# Binder substitutions against a MADF domain-containing protein

The target is a MADF domain-containing protein from Astrocoeniina.

Target sequence: MASRRVENVYEAYKMAAPSSKASNSVMFWTYDHEAILCREVVNVNPYTTKKGSTQRSSMWEKIADTLNKCSVPKFRVDKRSVRDHVEILVYKHKKKLQAEEKATGITPDEPTELENLLDTIIALEESGEAE

Starting minibinder: SEAERKRREAKIKRLKRRISNLKAILKKLQKAYKKAKKAGDKEEAERTKANIKNTKQAIKNSKAELKRAQ

Here is the predicted structure of the unmutated complex.
Amino acid sequence: MASRRVENVYEAYKMAAPSSKASNSVMFWTYDHEAILCREVVNVNPYTTKKGSTQRSSMWEKIADTLNKCSVPKFRVDKRSVRDHVEILVYKHKKKLQAEEKATGITPDEPTELENLLDTIIALEESGEAE
Amino acid sequence: SEAERKRREAKIKRLKRRISNLKAILKKLQKAYKKAKKAGDKEEAERTKANIKNTKQAIKNSKAELKRAQ
């Protein structure tokens, strides 16, 4: 139960974008935000620790703290929002890969930097759970 | 079964592609590391070194998964 459904996140994004309120606490993730997030995840590699441990929680907090120091683009994140957003990106990427396998006869495009980073993250995460 | 065989073949193809992409990333990171060291950018060199280490680990993990699928 750690991850939210992608459809729910997509609908929340659509509602927040067109009807912003005075207190807008939800961050809008651009491609640059997501690429920088995933670079930092690969750099810190929280998957070297046990899932659910205080050590892993601290690593997600370190990621959020580093991102909040970035001046361009600006981040407004915490350990929970960065972890949850990475889970969404990984889920979307896995669905894209599955769809490409079903579309036989179509050659996939060259991967973007973000897609390469997500491949790296998936490889790091899956090793920590193999056994 | 035929379904299981097709899933295994797709997984093998995906893993081979992932390993190829990760190796290309590793080469780019190694070049960035050399540039950071030459520029005296100590913080960037340390960050790039960590990224190299973790990318090598991702390649190792993917190769192990490929071997189990084959």
């Amino acid at each position: 139960m750690a991850s939210r459904r992608v459809e729910n996140v997509y609908e929340a994004y659509k509602m927040a974008a067109p009807s912003s309120k005075a207190s807008n606490s939800v961050m809008f993730w651009t491609y640059d935000h997501e690429a920088i997030l995933c670079r930092e995840v690969v750099n810190v590699n929280p998957y070297t620790t046990k899932k659910g441990s205080t050590q892993r929680s601290s690593m997600w907090e370190k990621i959020a703290d580093t991102l909040n120091k970035c001046s361009v683009p600006k981040f407004r994140v915490d350990k929970r929002s960065v972890r949850d957003h990475v889970e969404i990106l990984v889920y979307k990427h896995k669905k894209k890969l599955q769809a490409e396998e079903k579309a036989t006869g179509i050659t996939p495009d060259e991967p973007t930097e973000l897609e390469n980073l997500l491949d790296t993250i998936i490889a790091l995460e899956e090793s920590g759970e193999a056994e | 079964s035929e379904a299981e065989r097709k899933r295994r073949e797709a997984k093998i193809k995906r893993l081979k592609r992932r390993i190829s992409n990760l190796k290309a990333i590793l080469k780019k990171l190694q070049k960035a590391y050399k540039k950071a060291k030459k520029a005296g950018d100590k913080e960037e060199a340390e960050r790039t070194k960590a990224n190299i280490k973790n990318t090598k680990q991702a390649i190792k993990n993917s190769k192990a998964e490929l071997k189990r699928a084959q």

All structures and outcomes here came from computation, not from laboratory measurement.

## 1. Positions 14 and 65

The first mutant had histidine in place of the binder's Arg14 and leucine in place of Glu65. Predicted binding was greatly reduced. Arg14, on the first helix, had touched target Leu97 and formed a salt bridge with Glu101, while Glu65, on the second, lay near the like-charged target Glu126. The mutant could not be placed reliably, and neither substitution could be blamed alone.

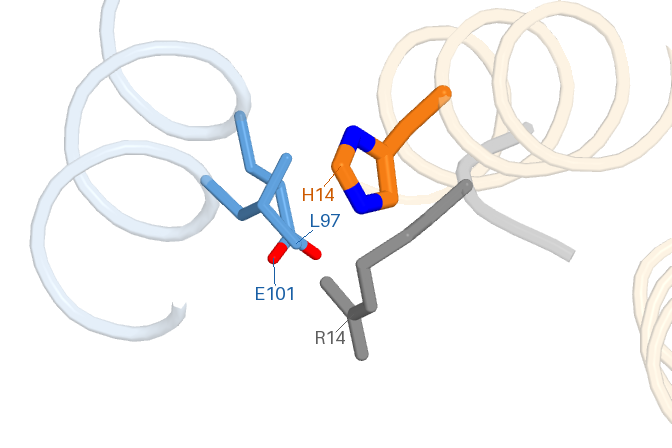
Histidine in place of Arg14, with the old side chain gray, the new one orange, and target Leu97 and Glu101 blue. In every panel, a dashed line is a polar contact in that particular model; the text counts only contacts that most of the models share.

## 2. Positions 51 and 58

With glutamine in place of Asn51 and asparagine in place of Ala58, the design was a far poorer predicted binder. On the second helix, Asn51 had hydrogen-bonded to the backbone of target Asn43, and Ala58 had rested against target Thr120 and Leu124. No dependable pose emerged; either larger side chain may have spoiled a close fit.

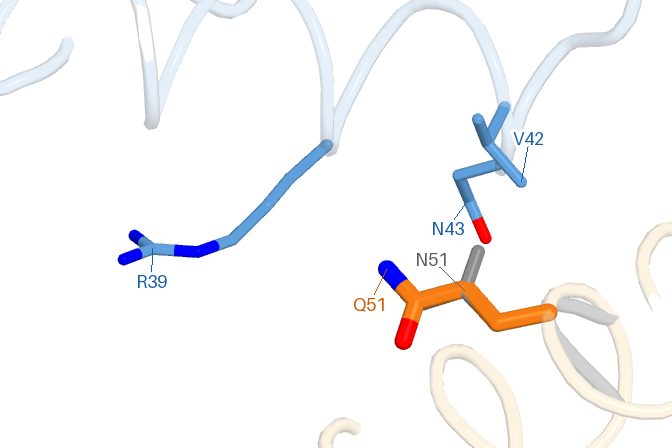
Glutamine in place of Asn51, overlaid on the earlier pose near target Arg39, Val42 and Asn43.

## 3. Position 35

Glutamate in place of Lys35 left predicted binding essentially unchanged. Neither side chain made lasting contact with the target, which probably explains why reversing this first-helix charge mattered so little. The substitution was not kept.

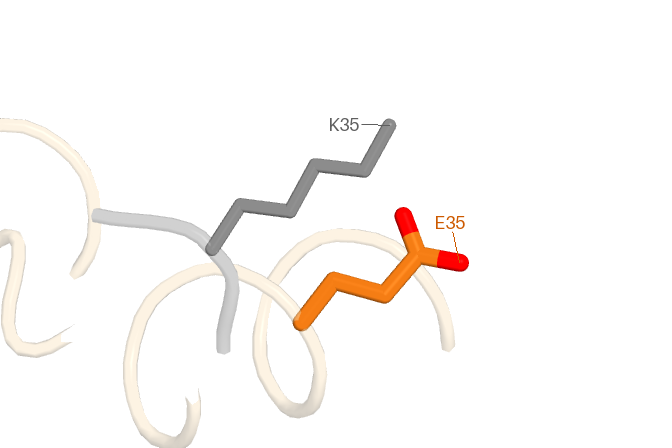
Glutamate in place of Lys35, with no target residue near enough to draw.

## 4. Positions 47 and 58

Histidine in place of Arg47, with glutamate in place of Ala58, had a strongly negative predicted effect. The binding mode became uncertain. Histidine, shorter and mostly neutral, would poorly replace Arg47's salt bridge to target Glu40, and glutamate would bring charge beside target Leu124. Either could have been responsible.

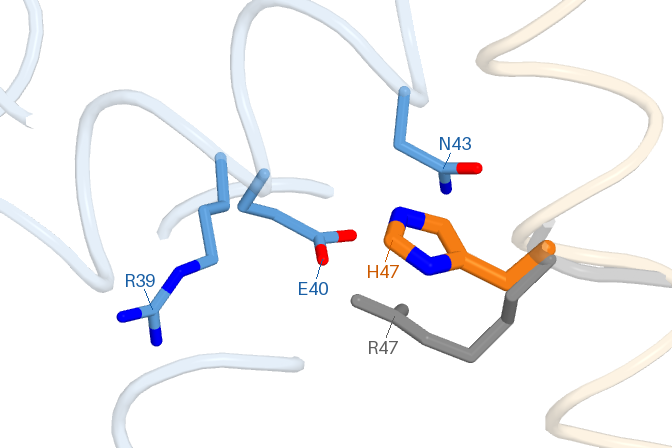
Histidine in place of Arg47, overlaid on the earlier pose near target Arg39, Glu40 and Asn43.

## 5. Position 21

A mutant with methionine in place of Asn21 was predicted to bind more weakly. On the first helix, asparagine had only grazed target Pro111 and Asn116. Methionine settled against Asn116, but the binder's Ala58 lost contact with target Thr120, so a local gain may have cost some fit elsewhere.

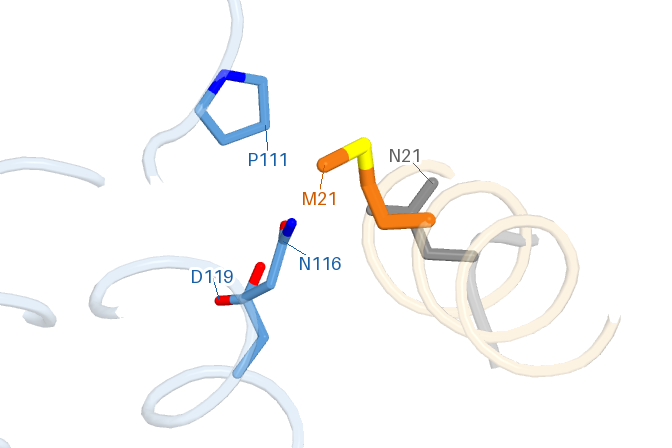
Methionine in place of Asn21, near target Pro111, Asn116 and Asp119.

## 6. Position 14

Tyrosine in place of Arg14 improved predicted binding. The salt bridge to target Glu101 disappeared, but tyrosine retained the Leu97 contact and also reached target Asp119, touching it and forming a hydrogen bond. A ring tipped with a hydroxyl seemed well suited to spanning a nonpolar side chain and an acidic one. This mutant became the working design.

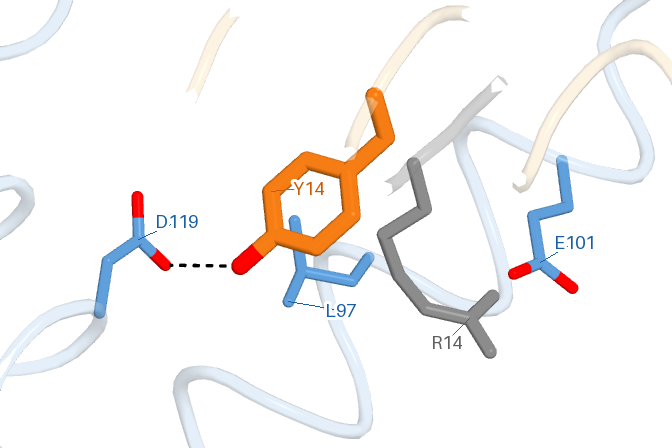
Tyrosine in place of Arg14, near target Leu97, Glu101 and Asp119.

## 7. Positions 6 and 14

Asparagine in place of both Lys6 and Tyr14 made binding less likely, by the model. Asn6 lost the lysine's faint contact with target Thr104. Asn14 hydrogen-bonded to target Glu101 but gave up Leu97 and Asp119. The missing ring was the likelier cause, although the substitutions were not separated.

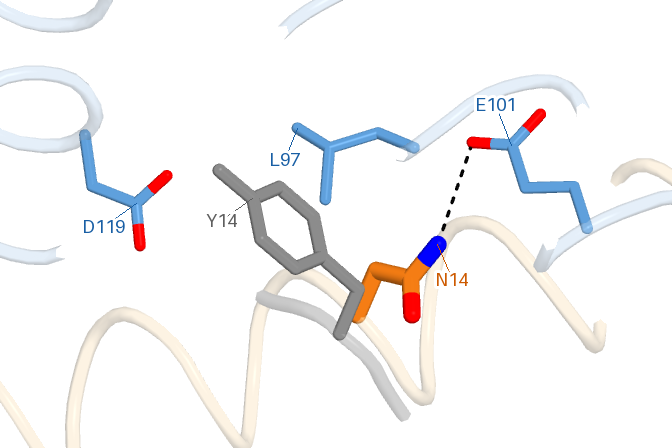
Asparagine in place of Tyr14, near target Leu97, Glu101 and Asp119.

## 8. Position 18

With leucine in place of Arg18, the binder was predicted to bind much more weakly. Both side chains lay against target Asp119, so contacts alone did not explain the drop. Plausibly, this first-helix position needed a positive charge to complement the acidic surface.

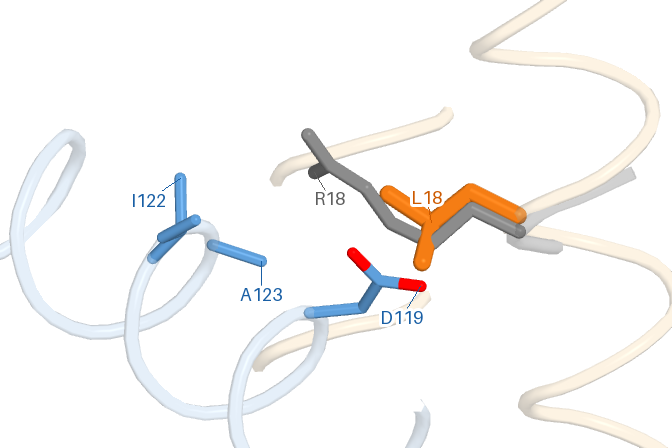
Leucine in place of Arg18, near target Asp119, Ile122 and Ala123.

## 9. Positions 62 and 65

The predicted effect of aspartate in place of Ser62 and arginine in place of Glu65 was sharply negative. Arg65 gained a salt bridge to target Glu126, while Asp62 lost the serine's light touch on target Ala123. The binder also shifted: its Asn21, Leu22 and Ile25 gained contacts with target Asn116, Asp119 and Leu117, respectively, but its Ala10 left Glu101 and its Tyr14 left Asp119. The new charge pair apparently could not compensate.

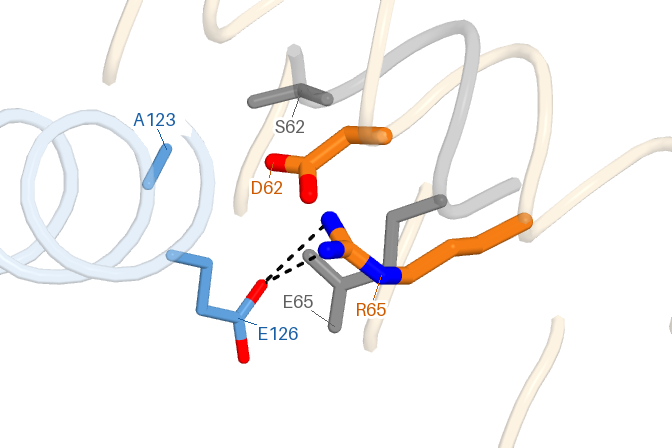
Aspartate in place of Ser62 and arginine in place of Glu65, near target Ala123 and Glu126.

## 10. Position 18

Histidine in place of Arg18 gave a much poorer predicted binder. Arginine had reached target Asp119, whereas the mutant had no trustworthy pose. Like leucine, histidine lacks arginine's length and dependable charge, suggesting that one or both mattered.

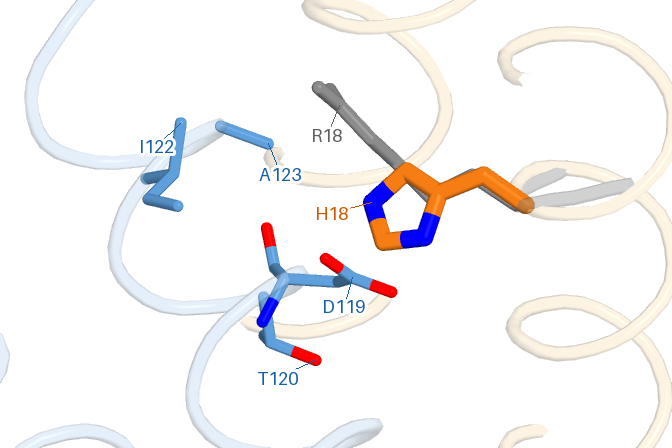
Histidine in place of Arg18, overlaid on the earlier pose near target Asp119, Ile122 and Ala123.

## 11. Positions 18 and 58

Tyrosine in place of both Arg18 and Ala58 greatly reduced predicted binding. The model found no convincing arrangement. One ring removed the positive charge beside target Asp119, and the other may have crowded target Thr120 and Leu124; their effects could not be told apart here.

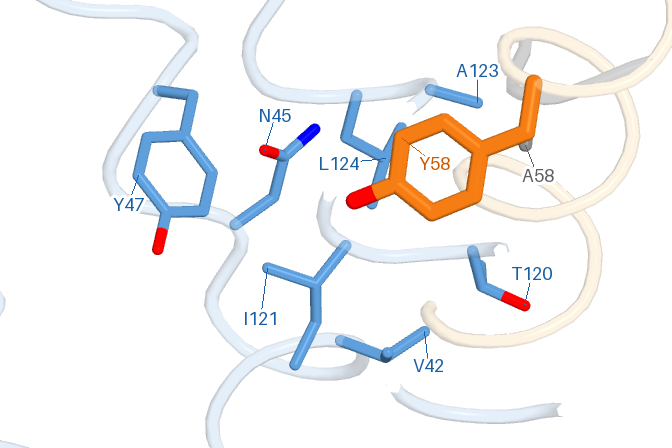
Tyrosine in place of Ala58, overlaid on the earlier pose near target Val42, Thr120 and Leu124.

## 12. Position 11

Arginine in place of Lys11 made the design far less likely to bind, by the model. Lysine, on the first helix, had merely brushed target Glu101, yet the mutant could not be positioned with confidence. The contacts offered no explanation for so large a response to a conservative substitution.

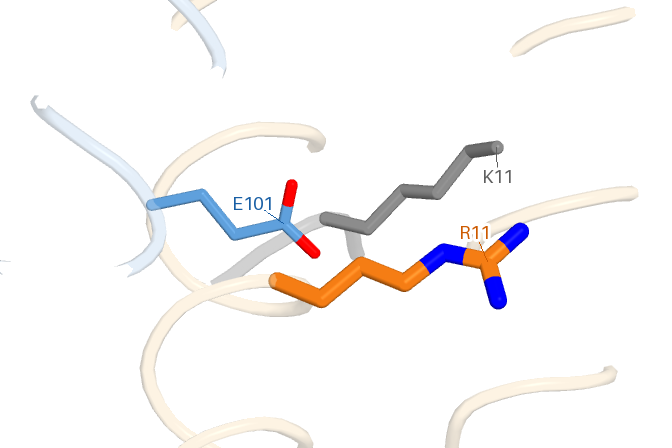
Arginine in place of Lys11, near target Glu101.

## 13. Position 58

Tyrosine in place of Ala58, this time alone, had a large negative predicted effect. Alanine had fitted against target Thr120 and Leu124, and the mutant's placement was unresolved. Together with the asparagine and glutamate mutants, which carried second substitutions, this suggested room for only a small side chain.

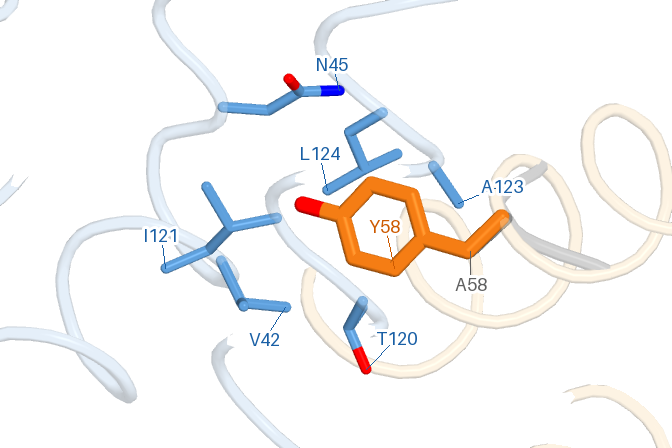
Tyrosine in place of Ala58, overlaid on the earlier pose near target Thr120, Ala123 and Leu124.

## 14. Position 65

With alanine in place of Glu65, predicted binding fell steeply. Removing a negative charge near target Glu126 should have eased repulsion, yet no reliable complex was modelled. The contacts did not explain this, although the leucine and arginine mutants had also fared badly.

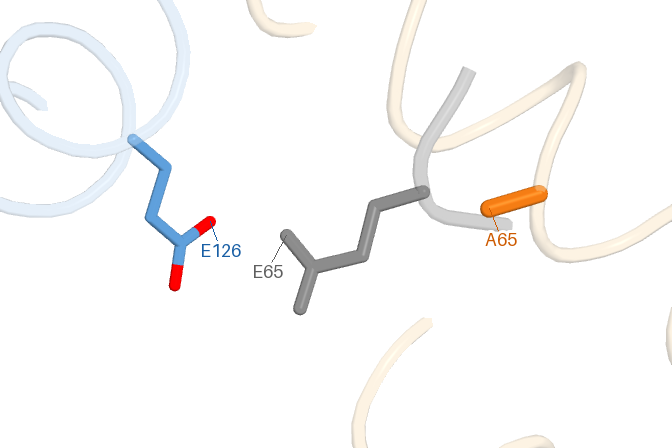
Alanine in place of Glu65, near target Glu126.

## 15. Positions 21 and 25

With methionine in place of Asn21 and leucine in place of Ile25, the design was predicted to bind more tightly. Met21 lay against target Asn116, Leu25 gave up isoleucine's contact there, and the binder's Glu65 came to touch target Glu126. Methionine alone had been unfavorable in mutant 5, but that design also lacked Tyr14, so neither substitution could take sole credit. Both entered the working design.

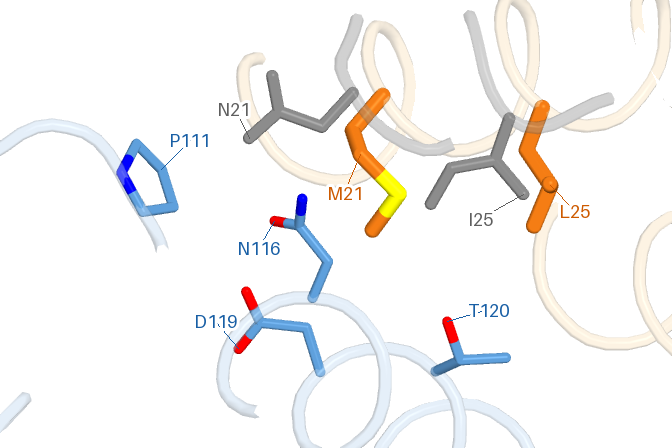
Methionine in place of Asn21 and leucine in place of Ile25, near target Pro111, Asn116 and Thr120.

## 16. Position 54

Lysine in place of Asn54 produced a far poorer predicted binder. From the second helix, asparagine had hydrogen-bonded to target Asn45 and the backbone of Val42 and Asn43, while touching Leu124. The mutant had no well-defined pose, probably because a long, charged side chain could not reproduce a compact amide's bonding.

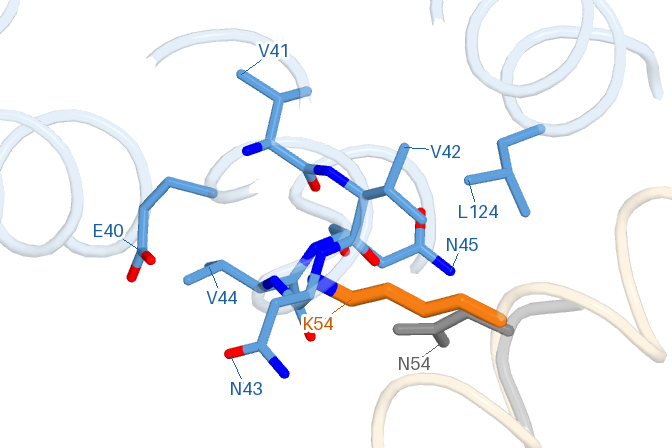
Lysine in place of Asn54, overlaid on the earlier pose near target Val42, Asn43, Asn45 and Leu124.

## What the predictions favored

The best design was mutant 15, carrying Tyr14, Met21 and Leu25. It had a confidently modelled interface and was a far better predicted binder than the start.

Final sequence: SEAERKRREAKIKYLKRRISMLKALLKKLQKAYKKAKKAGDKEEAERTKANIKNTKQAIKNSKAELKRAQ

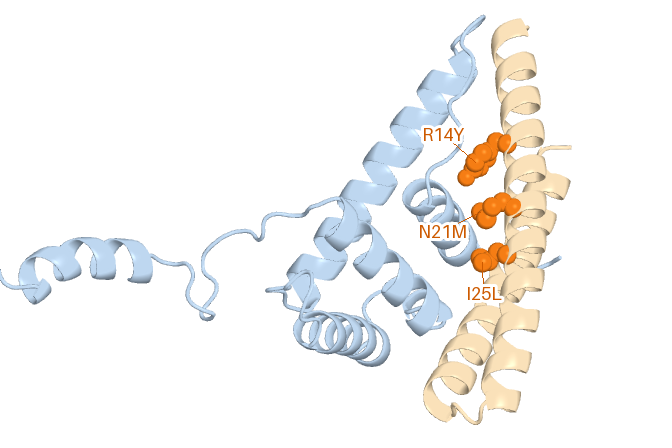
The final complex, with the target pale blue, the binder pale orange and the side chains that differ from the start as orange spheres.

On the binder's first helix, the predictions favored a hydrogen-bonding aromatic at 14, spanning target Leu97 and Asp119. They also favored a long, positive side chain at 18, which in the final model touched target Ala123 and formed a salt bridge with Glu126. Nonpolar Met21 and Leu22 covered target Asn116 and Thr120, with methionine favored only alongside Tyr14 and Leu25.

On the second helix, they favored a compact amide at 54 for target residues 42 to 45, and a small side chain at 58 against target Leu124. Arg47, paired with target Glu40, and Asn51, bonded to target Asn43, appeared worth retaining, though neither was changed alone.

The predictions argued against bulk at 58, lysine at 54 and replacing Arg18. They also warned against trusting simple chemical rules, since both Lys11 and Glu65 looked replaceable and neither tolerated the substitutions tried.